Target, a hydrogenase maturation protease from Pseudomonadota: MSVVVFAVGNPSRGDDALGPLLMAGLEQQARPGVHLVSDFQLQIEHALDLEGHQLALFIDAGTGTPAPFDFREIGPAATRPVSSHALAPEAVLQVYADIQRRPPPAAFVLCVCGEDFRLGEGLSPAAERNLAAARGHLERCLEQADPACWRRYIDSLAASELST

Starting nanobody, numbered sequentially rather than by an antibody scheme: QVQLVESGGGLVQAGGSLRLSCAASERSFSSYVMGWFRQAPGKEREFVAAINWNGRSTDYADSVKGRFTISRDNNKNTISLQMNSLKPEDTAVYYCAALKFIYDGGKLTIEFHWGQGTQVTVSS

A model of the two together, with the target as the first chain:
Amino acid sequence: MSVVVFAVGNPSRGDDALGPLLMAGLEQQARPGVHLVSDFQLQIEHALDLEGHQLALFIDAGTGTPAPFDFREIGPAATRPVSSHALAPEAVLQVYADIQRRPPPAAFVLCVCGEDFRLGEGLSPAAERNLAAARGHLERCLEQADPACWRRYIDSLAASELST
Amino acid sequence: QVQLVESGGGLVQAGGSLRLSCAASERSFSSYVMGWFRQAPGKEREFVAAINWNGRSTDYADSVKGRFTISRDNNKNTISLQMNSLKPEDTAVYYCAALKFIYDGGKLTIEFHWGQGTQVTVSS
């Protein structure tokens, strides 16, 4: 299954480096069928990068995100979660649907919990731990790049939150 | 090791403009994310602007959006910061930075390479 992975963040702004660091890891792996797109923030033209793929993953960082990360399915919509970036992934999906006159690929967000976006140097200690957890989840997702598998991972994470 | 040299600082009146430049010595310049930071007396260094390796994407601190423009020329190994509508609060030493991603023992980190800085003073 063909997957496009977007990672957004500014590597010069503290914990906003979380997305870029995950992307740099993926770039070293050269996974077949995984197309990689990186930027400081999402742009309208990123809707074009969705074409030809069956699955999309948006990697971001945010202060309102539960630790270690939040993983959820999204669709085209006006709903815009709080993030460090101007354009929400749901808006990119909506732009695709408007231009192509068909539904976008199944899409998911991996939002890594960050704490300090003010300084340029290094991750906070909490973000270091969150990066490691997010990297493990990301690798698991890409080993089984399938929407049904990713929906089961979401259900599994929700069940884990309800247990002691 | 990349070496970065800033130029173009100076004294300017409020409302004026300056253009900073940063020359890089390394042949792989086009693979770096480049940025500008600044440090006012008694304050911590703060982010100003960044530009990705292909020059298409930029990011700005809220305090400078709409007034400052970062650009890069990969053929000349330079970045620039056009500073318009300058305010006294923009007074600082401005540093050029290059960001290098480092793999070491399976860990990925970001190493910052800094220039020596150039003084910008905005008088009222």

Every structure and change in binding described here is a computed prediction, not a measurement.

## Variant 1: N52K

Would N52K change the nanobody's predicted binding to the target?

Result: Yes, it is predicted to bind more weakly, so the starting design remains the incumbent, the best so far. In CDR2, N52 rests against target F40. Lysine keeps that contact and adds a hydrogen bond to target S38, but binder F112 loses touch with target E121. An extra hydrogen bond need not improve the interface as a whole.

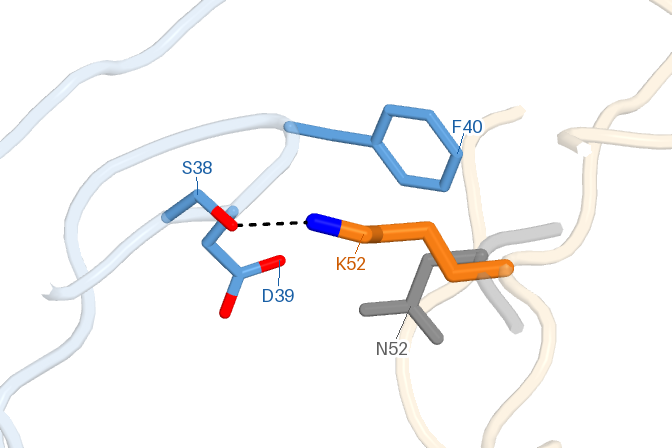
N52K beside target S38, D39 and F40, with the old side chain gray, the new one orange and target residues blue. These views use one predicted model apiece and draw its polar contacts as dashes; the description keeps to bonds found in a majority of the models.

## Variant 2: I51N and F112Y

Is the variant with I51N and F112Y predicted to bind more strongly?

Result: No, predicted binding is weaker. Position 51 in CDR2 only grazes target F40 with either side chain. In CDR3, F112 lies against target S12, G120 and E121; tyrosine gives up G120 and hydrogen-bonds to the backbone of target P11. Binder N52 also gains a hydrogen bond to target D39. This pair alone cannot show which substitution is responsible.

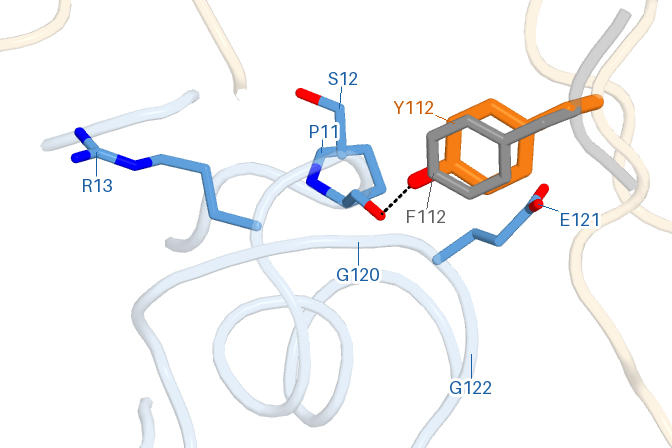
F112Y among target P11, S12, G120 and E121.

## Variant 3: F112Y

If the binder carried only F112Y, would its modelled binding get stronger?

Result: No, it is predicted to weaken. Tyrosine hydrogen-bonds to the target backbone at P11, S12 and G120, and retains phenylalanine's packing against G120 and E121, though not S12. The new bonds may fail to repay the cost of taking a hydroxyl group out of water.

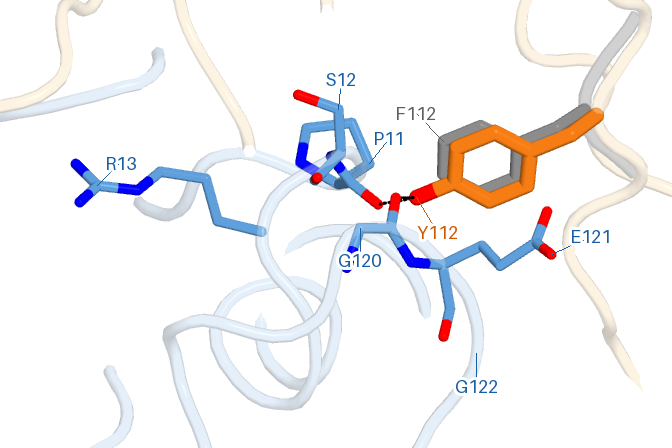
F112Y with target P11 to R13 and G120 to G122.

## Variant 4: D59L and F101I

Would D59L with F101I shift predicted binding relative to the incumbent?

Result: Yes, it is predicted to be far weaker, with no reliable bound arrangement. In the incumbent, CDR2's D59 forms a hydrogen bond to target N10 and a salt bridge with target R13, while CDR3's F101 covers target P11, P20, L21 and A24. Leucine can make neither polar interaction, a plausible cause, although F101I may contribute.

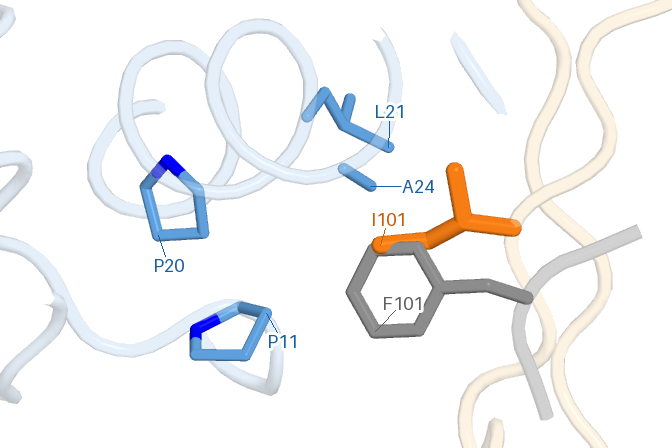
F101I beside target P11, P20, L21 and A24.

## Variant 5: F101A and Y103P

Is the variant with F101A and Y103P predicted to bind more strongly?

Result: Yes, predicted binding improves, and this variant becomes the incumbent. In CDR3, alanine at 101 keeps target P20 and L21 but no longer reaches P11 or A24, while proline at 103 meets target Q28 as tyrosine did.

Elsewhere, binder N52 gains a hydrogen bond to target D39, binder L108 reaches target R135, and binder I110 reaches target A17. A smaller side chain and a stiffer backbone may let the loop settle better, but neither substitution can be credited separately.

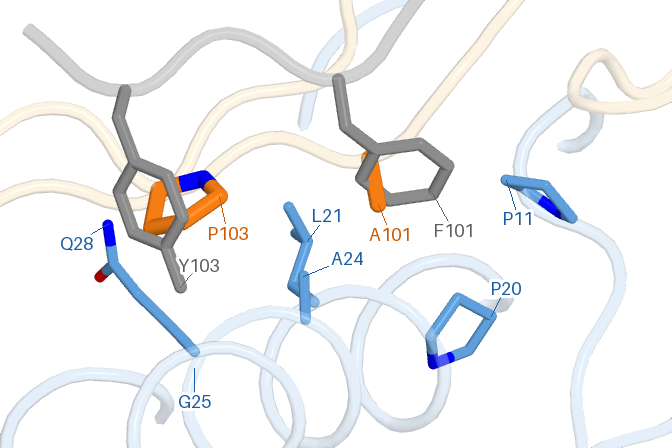
F101A and Y103P with target P11, P20, L21, A24 and Q28.

## Variant 6: S57V and T109D

If the binder carried S57V and T109D, would its predicted binding strengthen?

Result: No, it is expected to weaken instead. S57 in CDR2 hydrogen-bonds to target D39 and touches target F40; valine, lacking a hydroxyl, keeps only the F40 contact. Position 109 in CDR3 merely brushes target L21 before and after. The missing hydrogen bond is a reasonable suspect, though the added charge could also matter.

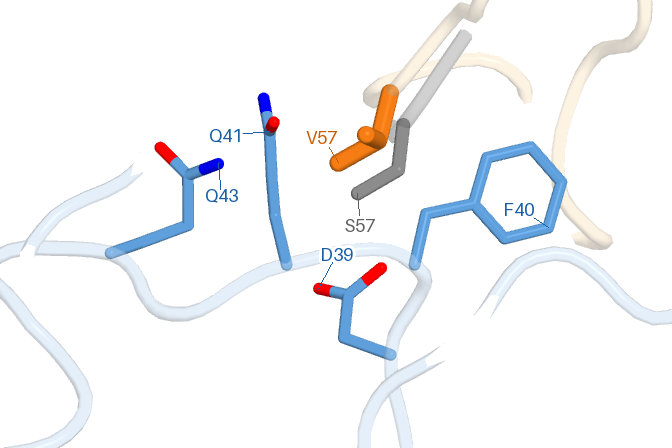
S57V near target D39, F40, Q41 and Q43.

## Variant 7: A50K

Would A50K make any difference to predicted binding?

Result: Yes, predicted binding is much weaker, and the nanobody cannot be placed with confidence. A50 in CDR2 sits against the ring of target F40. A methyl group suits such a close, nonpolar contact, whereas a long, charged lysine probably finds too little room.

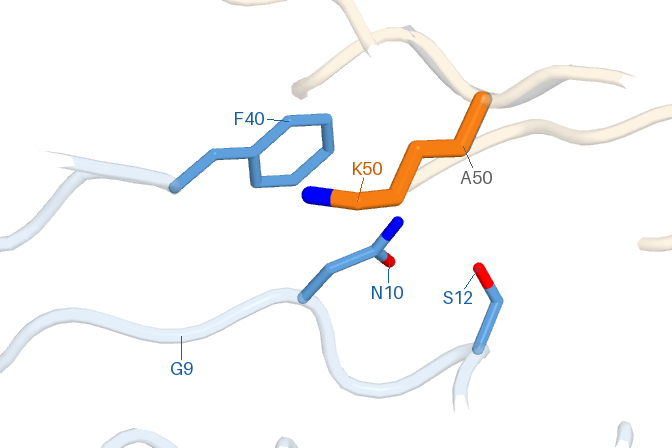
A50K overlaid on the incumbent's pose, with target G9, N10, S12 and F40.

## Variant 8: N52S and I110M

Is the variant with N52S and I110M expected to bind more tightly?

Result: No, its modelled binding is weaker. Serine at 52 stays against target F40 but loses the hydrogen bond to target D39. In CDR3, methionine at 110 keeps target P11 and L21 but loses A17.

Binder Y60 gains a backbone hydrogen bond to target R13, and binder L108 reaches target L22. However, binder L99 leaves target P11, and binder F112 and W114 stop packing against target E121. These scattered losses cannot be assigned to either substitution.

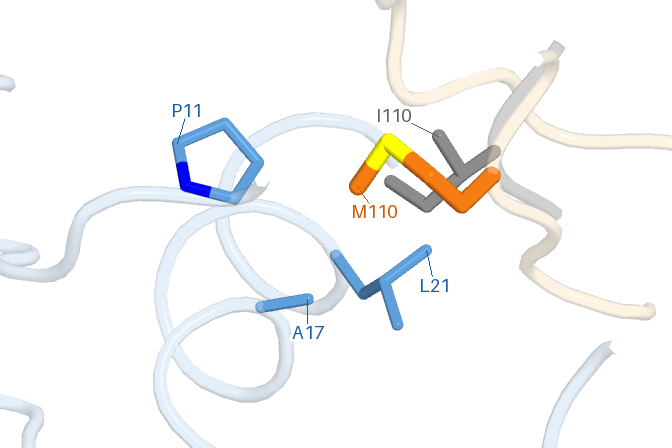
I110M beside target P11, A17 and L21.

## Variant 9: L108E

If the binder carried L108E, would its computed binding get stronger?

Result: No, it is predicted to weaken. L108 in CDR3 nestles against target L21, L131 and R135. Glutamate forms a salt bridge with R135 and touches target L21, A24 and G25, but leaves L131, while binder A101 loses target L21. The charge pair apparently does not compensate for leucine's nonpolar fit.

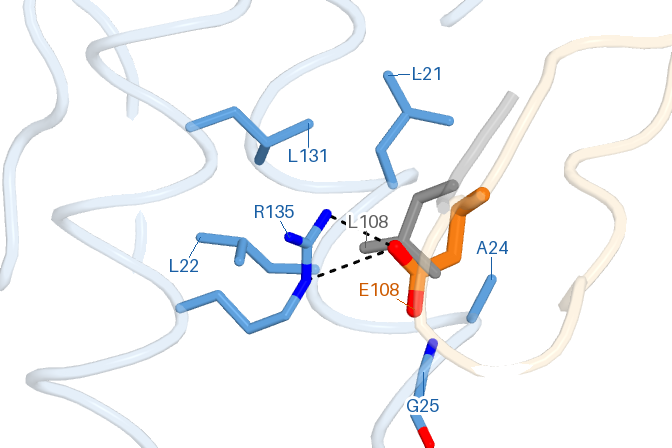
L108E among target L21, A24, G25, L131 and R135.

## Variant 10: N52M and D59Y

Would N52M with D59Y alter predicted binding?

Result: Yes, predicted binding falls sharply, and no dependable complex emerges. In the incumbent, N52 hydrogen-bonds to target D39, D59 engages target N10 and R13, and both touch target F40. Methionine cannot donate that hydrogen bond, and bulky, neutral tyrosine cannot form the salt bridge. Either loss, or both, could unseat CDR2.

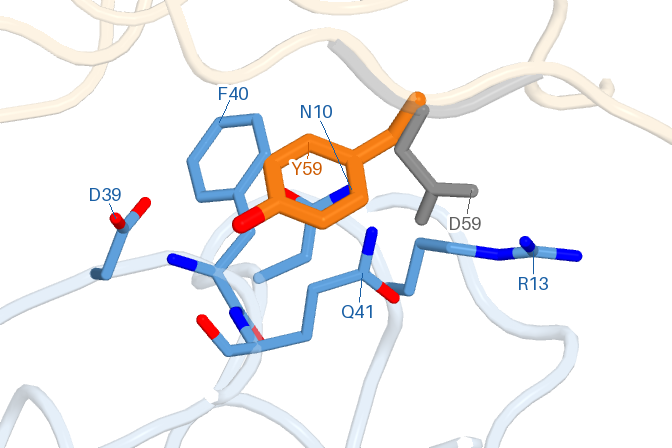
D59Y overlaid on the incumbent's pose, with target N10, R13, D39 and F40.

## Variant 11: L108F

Is the L108F variant predicted to bind more strongly?

Result: No, it is predicted to bind more weakly. Phenylalanine keeps leucine's contacts with target L21, L131 and R135 and adds L123. However, binder G106 loses its backbone hydrogen bond to target R135, and binder L99 loses target P11. The larger ring may displace the rest of CDR3. Taken with L108E, this suggests that shape matters here as well as nonpolar character.

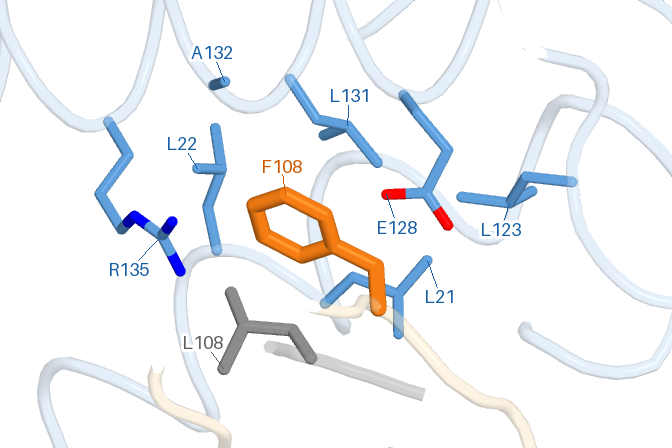
L108F among target L21, L123, L131 and R135.

## Variant 12: I110E

If the binder carried I110E, would its predicted hold on the target tighten?

Result: No, predicted binding weakens greatly, leaving the binding arrangement uncertain. I110 lies on a nonpolar patch formed by target P11, A17 and L21. None of these side chains can balance a charge, so burying glutamate there is probably costly.

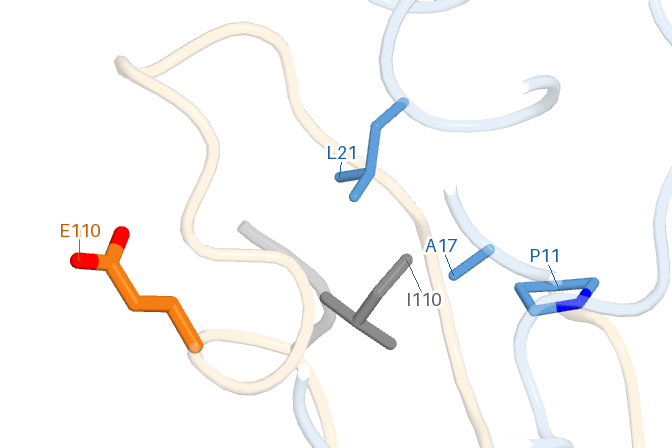
I110E overlaid on the incumbent's pose, with target P11, A17 and L21.

## Variant 13: L99I

Would L99I leave predicted binding any different from the incumbent's?

Result: Yes, it is predicted to be stronger, and L99I is carried forward. Both side chains at this CDR3 position touch target P11 and S12, and binder F47 in the framework loses its S12 contact. The contacts do not explain the gain. Isoleucine branches closer to the backbone, which might steady the base of the loop.

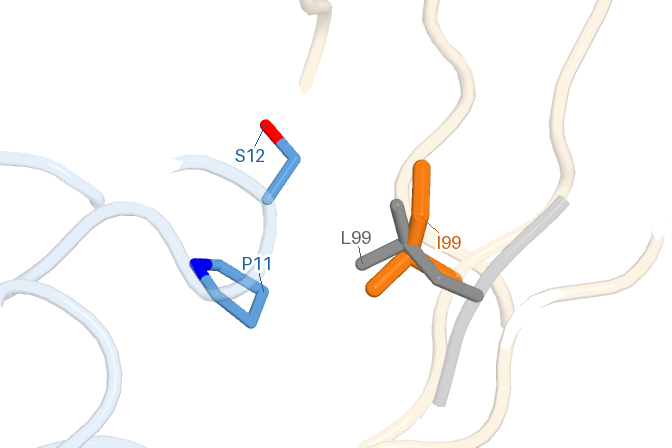
L99I beside target P11 and S12.

## Variant 14: A101P and F112Y

Is the variant with A101P and F112Y predicted to bind more strongly?

Result: No, predicted binding is comparable, and the incumbent stays. Proline at 101 adds target P11 to alanine's contacts with P20 and L21. Tyrosine at 112 keeps target E121, leaves S12 and hydrogen-bonds to the backbone of target G122. Binder L108 gains target L22, while binder I110 loses target P11. Proline may offset the earlier cost of F112Y, but the surrounding design has also changed.

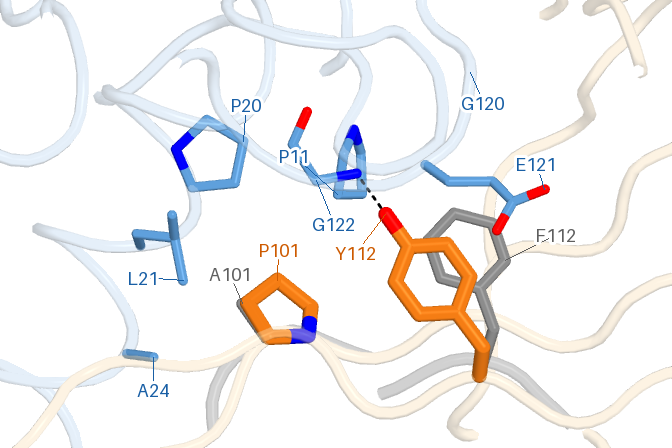
A101P and F112Y with target P11, P20, L21, E121 and G122.

## Variant 15: W53H

If the binder carried W53H, would its modelled binding get stronger?

Result: No, it is predicted to stay about the same, and the substitution is not kept. W53 in CDR2 leans on target S38, whereas histidine makes no lasting contact with the target. That contact therefore seems to contribute little.

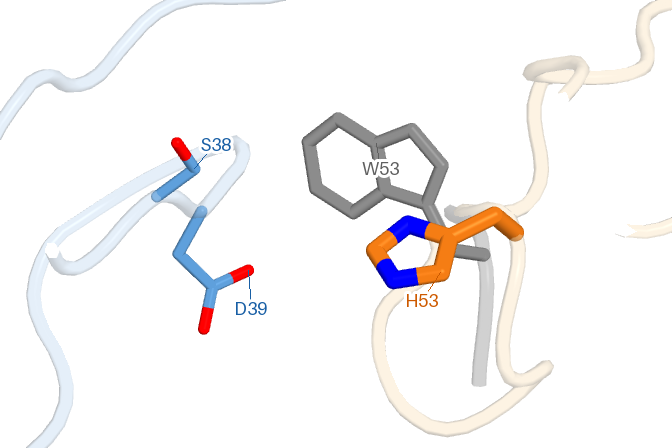
W53H near target S38 and D39.

## Variant 16: P103D and I110V

Would P103D with I110V change predicted binding?

Result: Yes, predicted binding strengthens, making this the incumbent. P103 touches target A24 and Q28; aspartate touches G25 and Q28 and forms a salt bridge with target R135. Valine at 110 gives up target A17 but remains a nonpolar partner for P11 and L21. Unlike L108E, this variant pairs a charge with R135 without sacrificing binder L108. That may explain the gain, although neither substitution is tested alone.

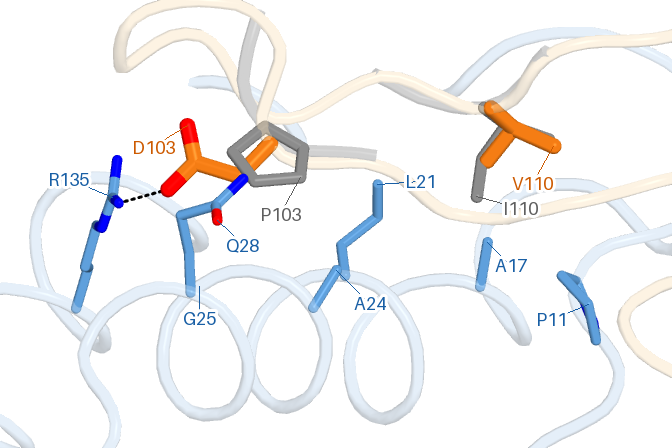
P103D and I110V with target P11, A17, L21, G25, Q28 and R135.

## Variant 17: S57A and D59S

Is the variant with S57A and D59S expected to bind more strongly?

Result: No, its predicted binding is far weaker, with no trustworthy placement on the target. Alanine removes the hydroxyl that binder S57 offers target D39. Serine at 59 is polar but lacks the charge that pairs with target R13. Both side chains shrink, so lost polar interactions are a likelier cause than crowding.

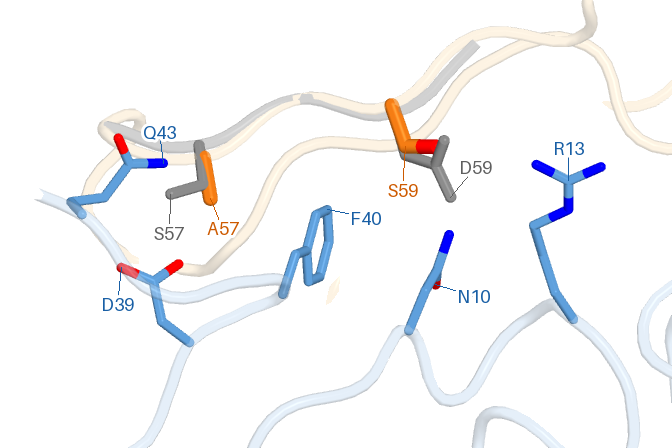
S57A and D59S overlaid on the incumbent's pose, with target N10, R13, D39 and F40.

## Variant 18: S57G and D59K

If the binder carried S57G and D59K, would its predicted binding strengthen?

Result: No, it is predicted to weaken severely, and no convincing complex is found. Glycine removes the side-chain hydrogen bond to target D39. Lysine could relieve the like-charge encounter between binder D59 and target D16, but it would put a positive charge beside target R13 in place of a salt bridge. That reversal may be costly, though its effect cannot be separated from that of S57G.

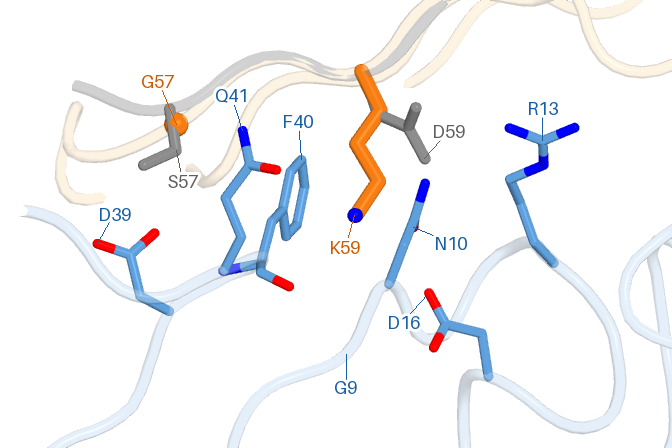
S57G and D59K overlaid on the incumbent's pose, with target N10, R13, D16, D39 and F40.

## The final design

The best design is variant 16, predicted to bind far better than the start. It differs from the starting nanobody by L99I, F101A, Y103D and I110V, all in CDR3, and its interface is modelled with confidence.

Final sequence: QVQLVESGGGLVQAGGSLRLSCAASERSFSSYVMGWFRQAPGKEREFVAAINWNGRSTDYADSVKGRFTISRDNNKNTISLQMNSLKPEDTAVYYCAAIKAIDDGGKLTVEFHWGQGTQVTVSS

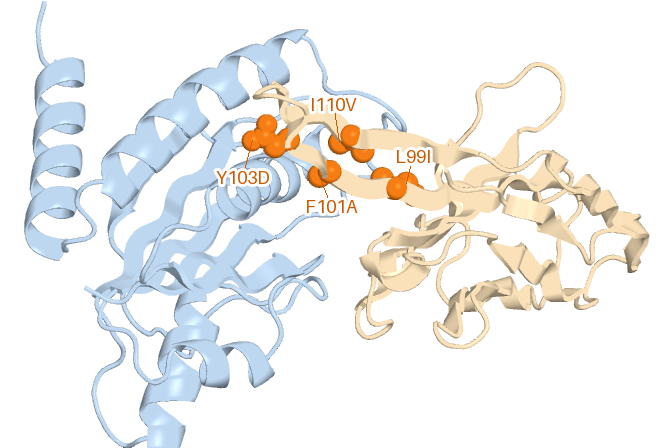
The final complex, with the target pale blue, the binder pale orange and side chains that differ from the start as orange spheres.

## What this target wants

Around target F40, the predictions favor a compact, largely polar CDR2: a small A50, hydrogen bonds from N52 and S57 to target D39, and an acidic D59 facing target N10 and R13. Every variant that replaces D59 fares far worse, although each carries a second substitution. Binder position 53 tolerates histidine. Nearby, binder V33, F37 and F47 also touch the target but are untested.

In CDR3, the predictions favor modest nonpolar side chains: I99 against target P11 and S12, A101 against target P20 and L21, V110 against target P11 and L21, and L108 against target L21, L131 and R135. Binder D103 and the backbone of G106 give R135 polar partners, while binder F112 covers target S12 and E121. Of the retained substitutions, only L99I is shown to help on its own.

The predictions argue against lysine at binder position 50, glutamate at 108 or 110, phenylalanine at 108, tyrosine alone at 112, and stripping CDR2 of its polar interactions. They suggest judging any new hydrogen bond or salt bridge by the packing it displaces as well as the partner it gains.